The target is acetoacetyl-CoA synthetase from Araneoidea, possibly a single domain of it.

Target sequence: MNGWIFAVDQLPEVRDCLCVSQYNKDLDERAVLFVKIREGHSFSIQLLNKIRETIAKELTIEHIPDVILETKDIPYNMNGKKMEIIVKKIINKIPHTTEAVINLESLDYYYNVPELQLPF

Starting antibody Fv, numbered sequentially along each chain: VH: QVQLVQSGAEVKKPGSSVKVSCKASGGSLSYIIAHWVRQAPGQGLEYLGYINTYLDTDNYNEKFKGRVTITADKSTSTAYMELSSLRSEDTAVYYCARGSLEKEKRGERYWGQGTMVTVSS VL: DVVMTQSPLSLPVTLGQPASISCRSSQSYKYPNVPTYLYWFQQRPGQSPRRLIYKTSFRLSGVPDRFSGSGSGTDFTLKISRVEAEDVGVYYCMQVFDDIETFGQGTKLEIK

Folding the sequences together gives this model.
Amino acid sequence: MNGWIFAVDQLPEVRDCLCVSQYNKDLDERAVLFVKIREGHSFSIQLLNKIRETIAKELTIEHIPDVILETKDIPYNMNGKKMEIIVKKIINKIPHTTEAVINLESLDYYYNVPELQLPF
Amino acid sequence: QVQLVQSGAEVKKPGSSVKVSCKASGGSLSYIIAHWVRQAPGQGLEYLGYINTYLDTDNYNEKFKGRVTITADKSTSTAYMELSSLRSEDTAVYYCARGSLEKEKRGERYWGQGTMVTVSS
Amino acid sequence: DVVMTQSPLSLPVTLGQPASISCRSSQSYKYPNVPTYLYWFQQRPGQSPRRLIYKTSFRLSGVPDRFSGSGSGTDFTLKISRVEAEDVGVYYCMQVFDDIETFGQGTKLEIK
Repeated sequence: MNGWIFAVDQLPEVRDCLCVSQYNKDLDERAVLFVKIREGHSFSIQLLNKIRETIAKELTIEHIPDVILETKDIPYNMNGKKMEIIVKKIINKIPHTTEAVINLESLDYYYNVPELQLPF
Repeated sequence: QVQLVQSGAEVKKPGSSVKVSCKASGGSLSYIIAHWVRQAPGQGLEYLGYINTYLDTDNYNEKFKGRVTITADKSTSTAYMELSSLRSEDTAVYYCARGSLEKEKRGERYWGQGTMVTVSS
Repeated sequence: DVVMTQSPLSLPVTLGQPASISCRSSQSYKYPNVPTYLYWFQQRPGQSPRRLIYKTSFRLSGVPDRFSGSGSGTDFTLKISRVEAEDVGVYYCMQVFDDIETFGQGTKLEIK
């Protein structure tokens, strides 16, 4: 599901992003978009709404991720690929390994995210 | 389409236990998700708890902790709810329910036909 | 202790007229970046309950567009724009708190 990457890449405030699913107790999913903000900008309610509006315009209202969060860093492997599967496992409390991750400290941002503790 | 078939009605004496079964058929059955909800005659819905064998999680409404046990048998695609130390106020229809396993139907909930449990002396 | 309070508990309505059901939660978690997950259930006479609305305002598959949900914080509303005979039944709001589904008392909708 990469259509929103193009929409979010338009935004001068956004350095990078990653979207993964979180499961509830029925295995229903909510989409969680993590955004890394460019230096000189902040993650505000105004930016949050701008991200939503941009995705709706470029795609559809149904493409807007359910949860949009700031992250300070995104995990990568040695080939520069985003480690989406590891982030997904962390937010779902599923066992994982970290040996492929180059920037291990980035994983700390995905534990116990307060917004993701809200049940659905 | 997933179908949930529950065990038949039961009449129980106070202080005894009841175990209601909920067998799933149709759709994907590789894991078990079951919610248990009851409804006393003429009353509203009351949640007892759930089990999810994919996430390996369960939880119970605090009101019923110590009296309710929810289990699952993957080999028969069956979930169970056992309620002990029965009282007359436990007289109710007991429903099992689950979410859809199909991606295009996520958010939907399917219910069993209900099992009447009557607690009387 | 989380409580979901519905009003009214009994709702007689003339066919073709609108109906409105209120639901109030005793607690709220409100993050601007997380949608509110309030559910509405319908239970027709002699039937098991079914989900009608999720995420406050989203209709499930097969739910007619005359049903709409709204609200935020602790106050939520289910509206039926034009009541039909098949709408008779009991309507419940629900939220999940600490993994526990908490239902309102129910609102019995009847045709007068």

All structures and effects are computed rather than measured, with each effect drawn from a comparison of predicted interfaces.

The first variant changes VH Leu55 to Tyr, and predicted binding goes down. In CDR-H2, the leucine rests against target Leu27, whereas the tyrosine lies against target Ile94 instead. VL Pro32 also loses its contacts with target Ile45 and Arg52. Giving up the nonpolar contact with Leu27 may be part of the cost, and the starting design remains the current lead.

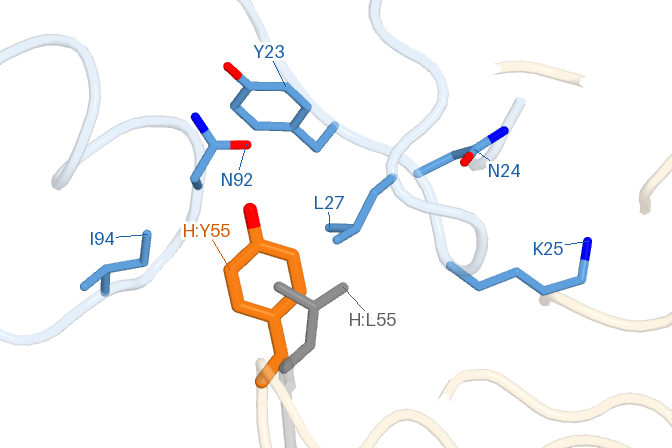
VH Leu55 to Tyr near target Leu27 and Ile94, with the old side chain in gray, the new one in orange and target residues in blue. Throughout, dashed lines are the polar contacts of just the one model drawn; the text follows the consensus of the predictions, so the two can differ.

The variant combining VH Tyr31 to Trp, VL Pro32 to Thr and VL Glu101 to Leu is predicted to be severely impaired in binding. In the current lead, VH Tyr31 touches target Leu27, VL Pro32 meets target Ile45 and Arg52, and VL Glu101 forms a salt bridge with target Lys25. Leucine cannot supply that charge pair, but the variant has no reliable placement on the target, so the cause is unresolved.

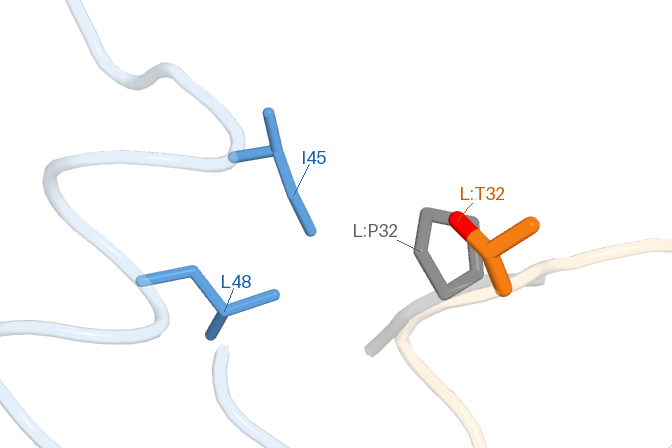
VL Pro32 to Thr, shown with target Ile45 and Leu48.

The variant with VH Arg109 to Ile, VL Asn33 to Gln and VL Tyr37 to Leu is expected to bind the target far worse. The original arginine pairs with target Asp26, the asparagine hydrogen-bonds to the backbone of target Ile68, and the tyrosine lies against target Arg30 and Phe120. The new complex is too uncertain to show what replaces these contacts or which substitution matters most.

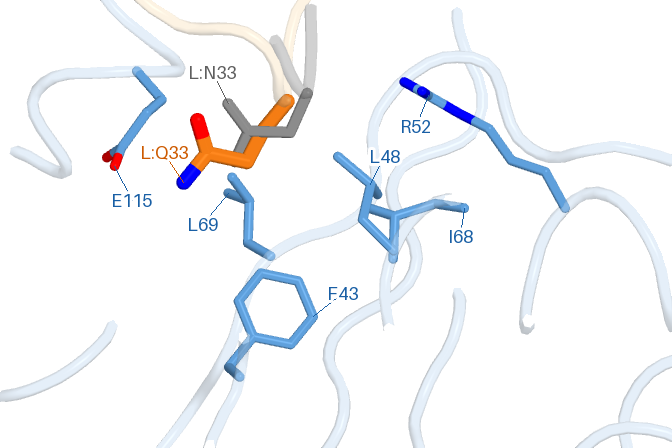
VL Asn33 to Gln, shown with target Leu48, Arg52 and Ile68.

VH Gly99 to Pro is predicted to leave binding about unchanged. This CDR-H3 glycine hydrogen-bonds through its backbone to target Asp26. Proline, which has no backbone amide hydrogen, packs against the aspartate instead, while VH His35 stops doing so. The hydrogen bond therefore appears dispensable, but the proline is not retained.

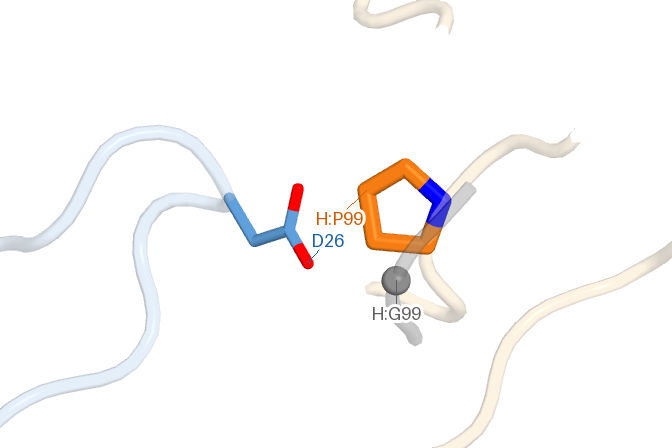
VH Gly99 to Pro beside target Asp26.

With VH Gly99 changed to Phe, predicted binding goes down. Like proline, phenylalanine trades the backbone hydrogen bond for packing against target Asp26, so that exchange alone does not explain the decline. The bulky ring may fit poorly beside the aspartate, which now also lies close to the like-charged VL Glu101.

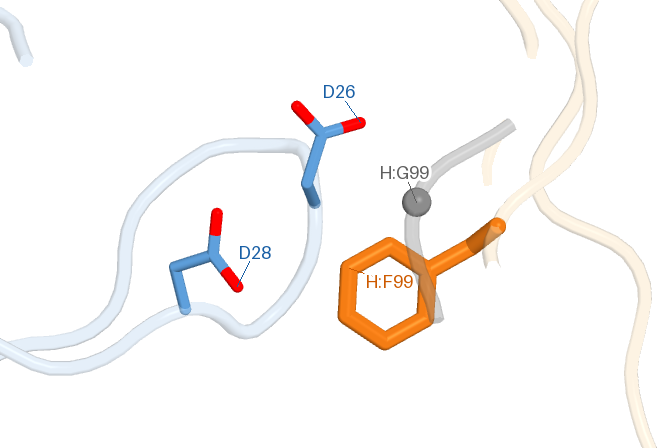
VH Gly99 to Phe, shown with target Asp26 and Asp28.

In modelled binding, the VH Gly99 to Ala variant is essentially unchanged. Alanine also replaces the hydrogen bond with packing against target Asp26. Elsewhere, VL Arg51 gains a salt bridge to target Asp28 and VH Tyr31 leaves target Leu27. The series suggests that this position tolerates compact residues better than a large ring. The current lead keeps its glycine.

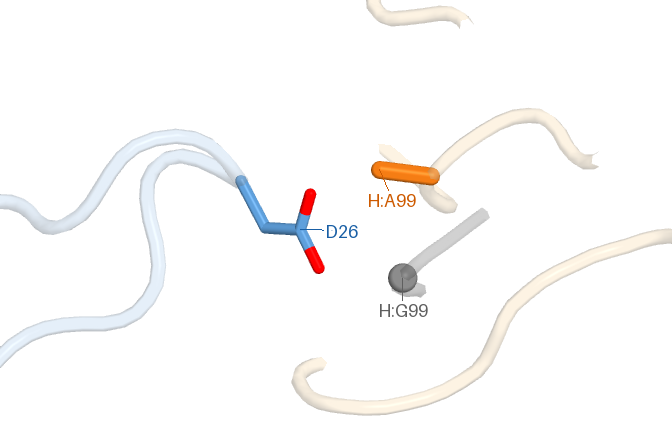
VH Gly99 to Ala beside target Asp26.

The VL Tyr39 to Ile variant is expected to bind the target much worse. The tyrosine only grazes target Phe120, and isoleucine makes no consistent target contact, so direct interactions hardly account for so large an effect. However, VL Tyr37 loses its packing against target Arg30, suggesting that the ring at VL position 39 helps support CDR-L1.

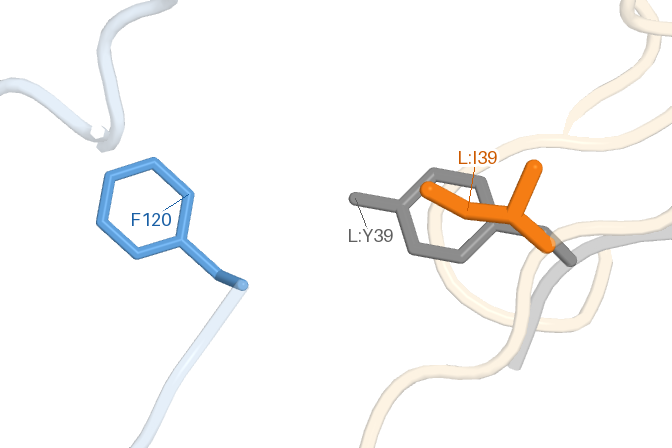
VL Tyr39 to Ile, shown with target Phe120.

Together, VH Tyr54 to Met, VL Tyr29 to Asn and VL Glu101 to Gln are predicted to weaken binding. Methionine only brushes target Leu27, where the tyrosine was well packed, while asparagine preserves the contact with target Leu118. Neutral glutamine gives up the salt bridge and packing with target Lys25. A looser hold on Lys25 and Leu27 is a plausible cause, although the substitutions cannot be separated.

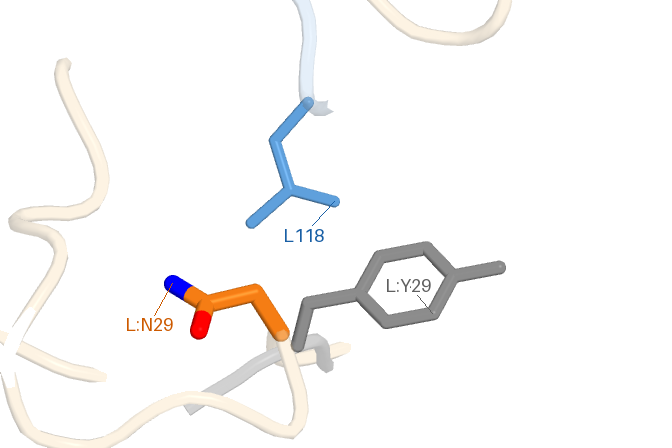
VL Tyr29 to Asn beside target Leu118.

With VH Lys105 to Tyr, VH Gly107 to Arg and VL Lys30 to Pro, predicted binding goes up. The CDR-H3 glycine offers target Asp28 only a backbone hydrogen bond, whereas arginine packs against it and forms a salt bridge. Nearby, VH Lys103 gains a salt bridge to target Glu29. In CDR-L1, proline reaches target Leu118 from a position that previously had no stable contact. Neither residue at VH position 105 engages the target consistently.

Better charge pairing with the acidic stretch and added nonpolar contact may both contribute, though neither is isolated. All three substitutions are carried forward, and this variant becomes the current lead.

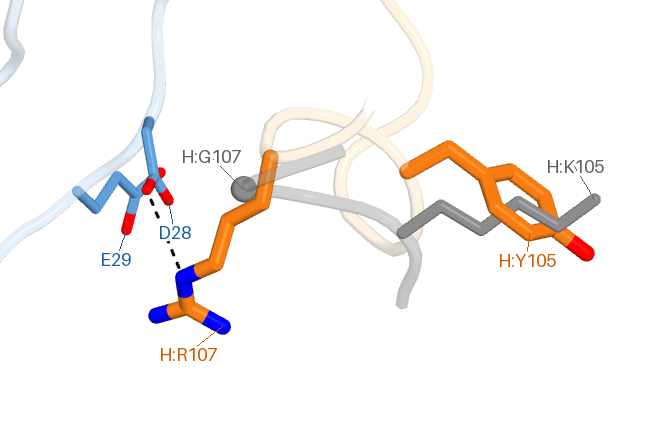
VH Gly107 to Arg and VH Lys105 to Tyr, shown with target Asp28 and Glu29.

In computed binding, the VL Tyr29 to Met variant is on a par with the current lead. Both side chains rest against target Leu118, suggesting that a flexible nonpolar chain can stand in for the ring. VL Asn33 loses contact with target Leu48 at no evident cost, and the substitution is not adopted.

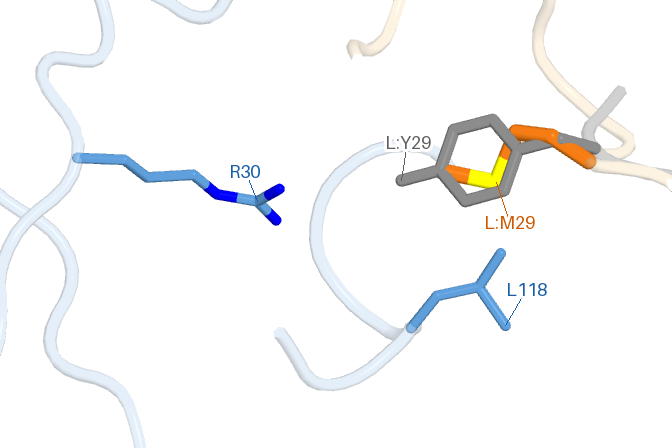
VL Tyr29 to Met, shown with target Arg30 and Leu118.

The variant with VH Tyr54 to Phe, VH Arg106 to Ser and VL Tyr37 to Lys is expected to bind far worse. Phenylalanine still covers target Leu27, but serine loses the arginine's contacts with Leu27 and its salt bridge to target Glu29. VH Arg107 also disengages from target Asp28. Lysine abandons the tyrosine's packing against target Arg30 and Phe120 and only skims target Asp66. The decline may reflect losses in both charge pairing and aromatic packing.

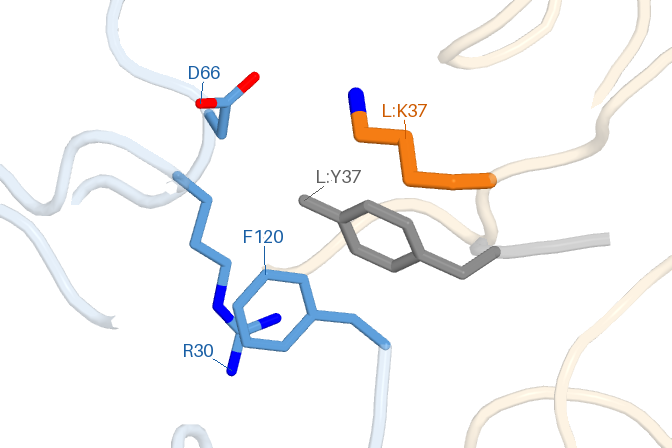
VL Tyr37 to Lys, shown with target Arg30, Asp66 and Phe120.

VH Leu55 to Phe is predicted to leave binding about the same. Phenylalanine keeps the contact with target Leu27 and extends to target Tyr23 and Ile94. The earlier tyrosine reached Ile94 but lost Leu27, so holding Leu27 appears to matter more than widening the contact. The current lead retains leucine.

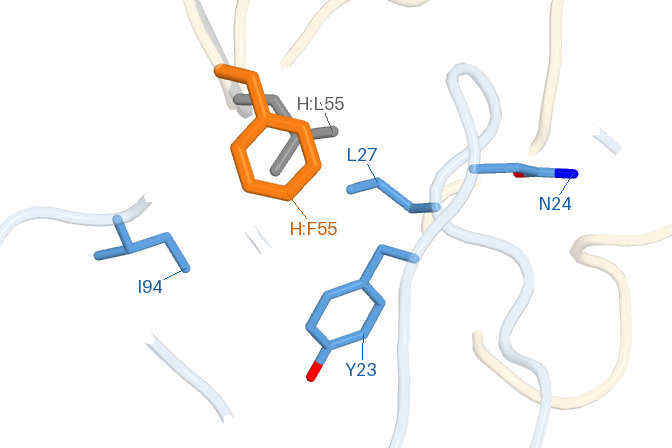
VH Leu55 to Phe among target Tyr23, Leu27 and Ile94.

When VH Tyr50 changes to Val, predicted binding falls. The CDR-H2 ring lies against target Lys25, and valine is probably too short to reach it. VH His35 and VL Glu101 also stop packing against this lysine. New contacts with it from VH Asn59 and VL Asp99 apparently do not compensate.

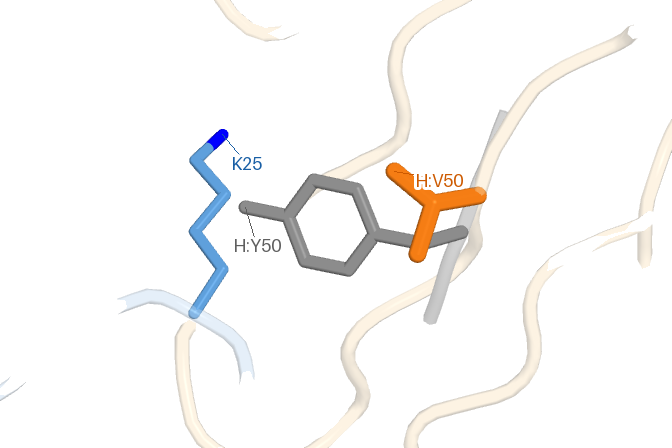
VH Tyr50 to Val, shown with target Lys25.

The variant combining VH Glu104 to Lys, VH Arg109 to Asp and VL Val96 to Thr is impaired in modelled binding. VH position 104 has no consistent target contact before or after. Aspartate removes the arginine's salt bridge to target Asp26, and the more polar threonine only grazes target Pro119, against which valine packs. VH Lys103 also loses its pairing with target Glu29. Any of these losses could contribute.

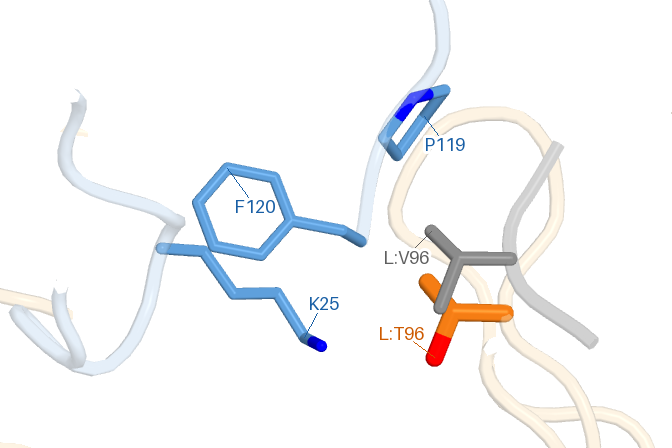
VL Val96 to Thr, shown with target Lys25, Pro119 and Phe120.

The VL Tyr39 to Ile variant, this time built on the current lead, is expected to bind worse. The tyrosine's marginal contacts with target Asn24 and Phe120 disappear, as does the salt bridge between VH Lys103 and target Glu29. A decline in both backgrounds supports an indirect structural role for the tyrosine, though the contacts do not establish a mechanism.

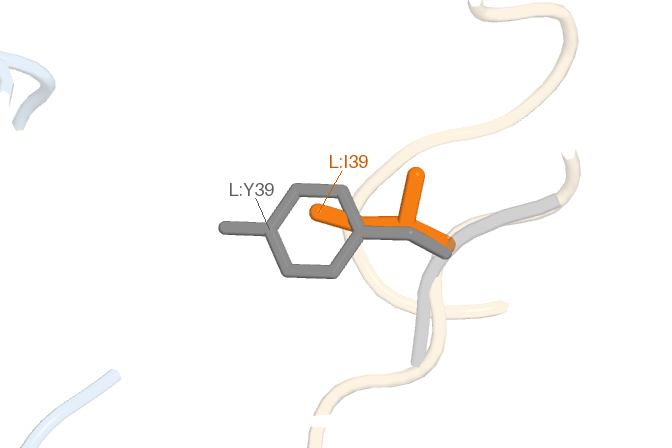
VL Tyr39 to Ile, with the previous binder superimposed on the new pose.

Jointly, VL Tyr31 to Pro, VL Asn33 to Gly and VL Tyr37 to His are predicted to weaken binding greatly. Proline keeps contact with target Glu115 but loses target Pro114 and Leu118. Glycine hydrogen-bonds to the backbone of target Ile68 but has no side chain to meet target Leu48. Histidine retains target Phe120 and loses target Arg30. Together, the smaller residues seem to leave CDR-L1 covering too little of this surface.

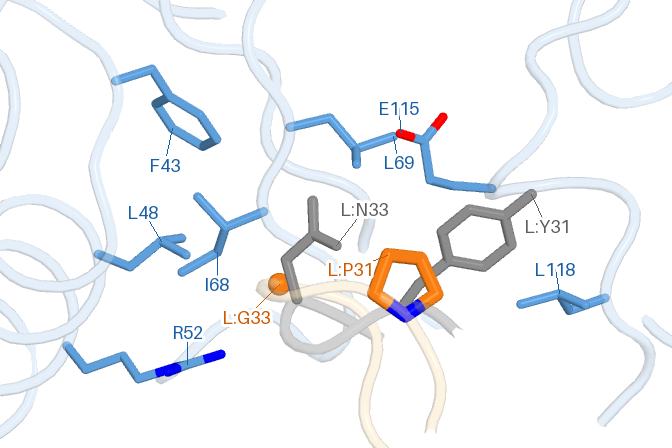
VL Asn33 to Gly and VL Tyr31 to Pro, shown with target Leu48, Ile68, Glu115 and Leu118.

With VL Pro35 changed to Ile, predicted binding goes up. Both residues pack against target Asp66, but isoleucine adds a backbone-to-backbone hydrogen bond with it, plausibly through the amide hydrogen that proline lacks. Backbone hydrogen bonds also form from VL Pro32 to target Arg52 and from VL Asn33 to target Ile68, and VL Phe58 meets target Glu62. Removing the proline ring may let CDR-L1 settle along the target backbone. The substitution is kept.

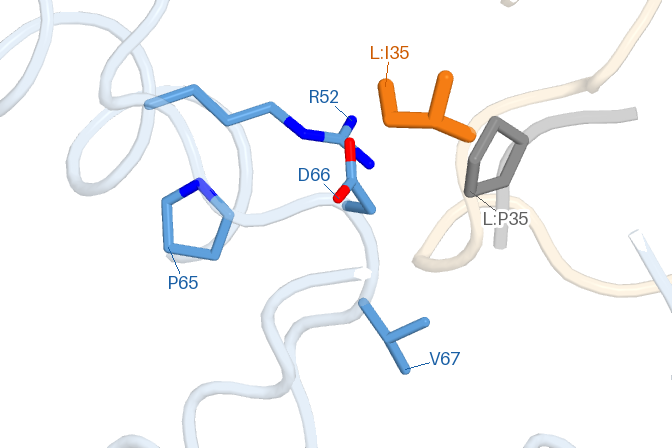
VL Pro35 to Ile, shown with target Arg52, Pro65, Asp66 and Val67.

This variant is the best design overall, carrying VH Lys105 to Tyr, VH Gly107 to Arg, VL Lys30 to Pro and VL Pro35 to Ile. It is predicted to bind far better than the starting design, and its interface is modelled with confidence.

Final sequence: VH: QVQLVQSGAEVKKPGSSVKVSCKASGGSLSYIIAHWVRQAPGQGLEYLGYINTYLDTDNYNEKFKGRVTITADKSTSTAYMELSSLRSEDTAVYYCARGSLEKEYRRERYWGQGTMVTVSS VL: DVVMTQSPLSLPVTLGQPASISCRSSQSYPYPNVITYLYWFQQRPGQSPRRLIYKTSFRLSGVPDRFSGSGSGTDFTLKISRVEAEDVGVYYCMQVFDDIETFGQGTKLEIK

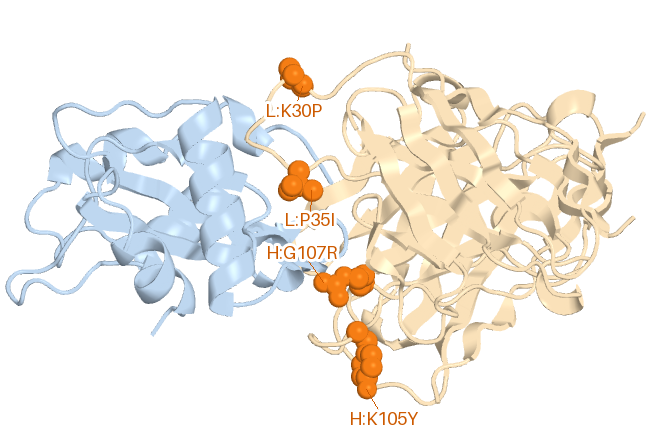
The final complex, with the target in pale blue, the binder in pale orange and side chains that differ from the start as orange spheres.

The predictions favor a binder that holds two regions of this target. Along target Lys25 to Glu29, they favor positive side chains in CDR-H3, with VH Arg109, Arg107 and Lys103 facing target Asp26, Asp28 and Glu29, respectively. Target Lys25 is well served by the ring of VH Tyr50 and the negative charge of VL Glu101, and target Leu27 by aromatic or nonpolar residues at VH positions 54 and 55.

In the second region, they favor a CDR-L1 backbone able to hydrogen-bond with target Asp66 and Ile68, as VL Ile35 and Asn33 do. Aromatic or nonpolar side chains at VL positions 29 to 31, 37 and 96 cover target Leu118 to Phe120, with methionine serving as well as tyrosine at VL position 29.

Single substitutions argue against a bulky ring at VH position 99, valine at VH position 50, tyrosine at VH position 55 and isoleucine at VL position 39, even though VL Tyr39 scarcely meets the target. The predictions also disfavor removing the CDR-H3 arginines, neutralizing VL Glu101 or replacing VL Tyr31 and Tyr37, although that evidence comes only from combined substitutions.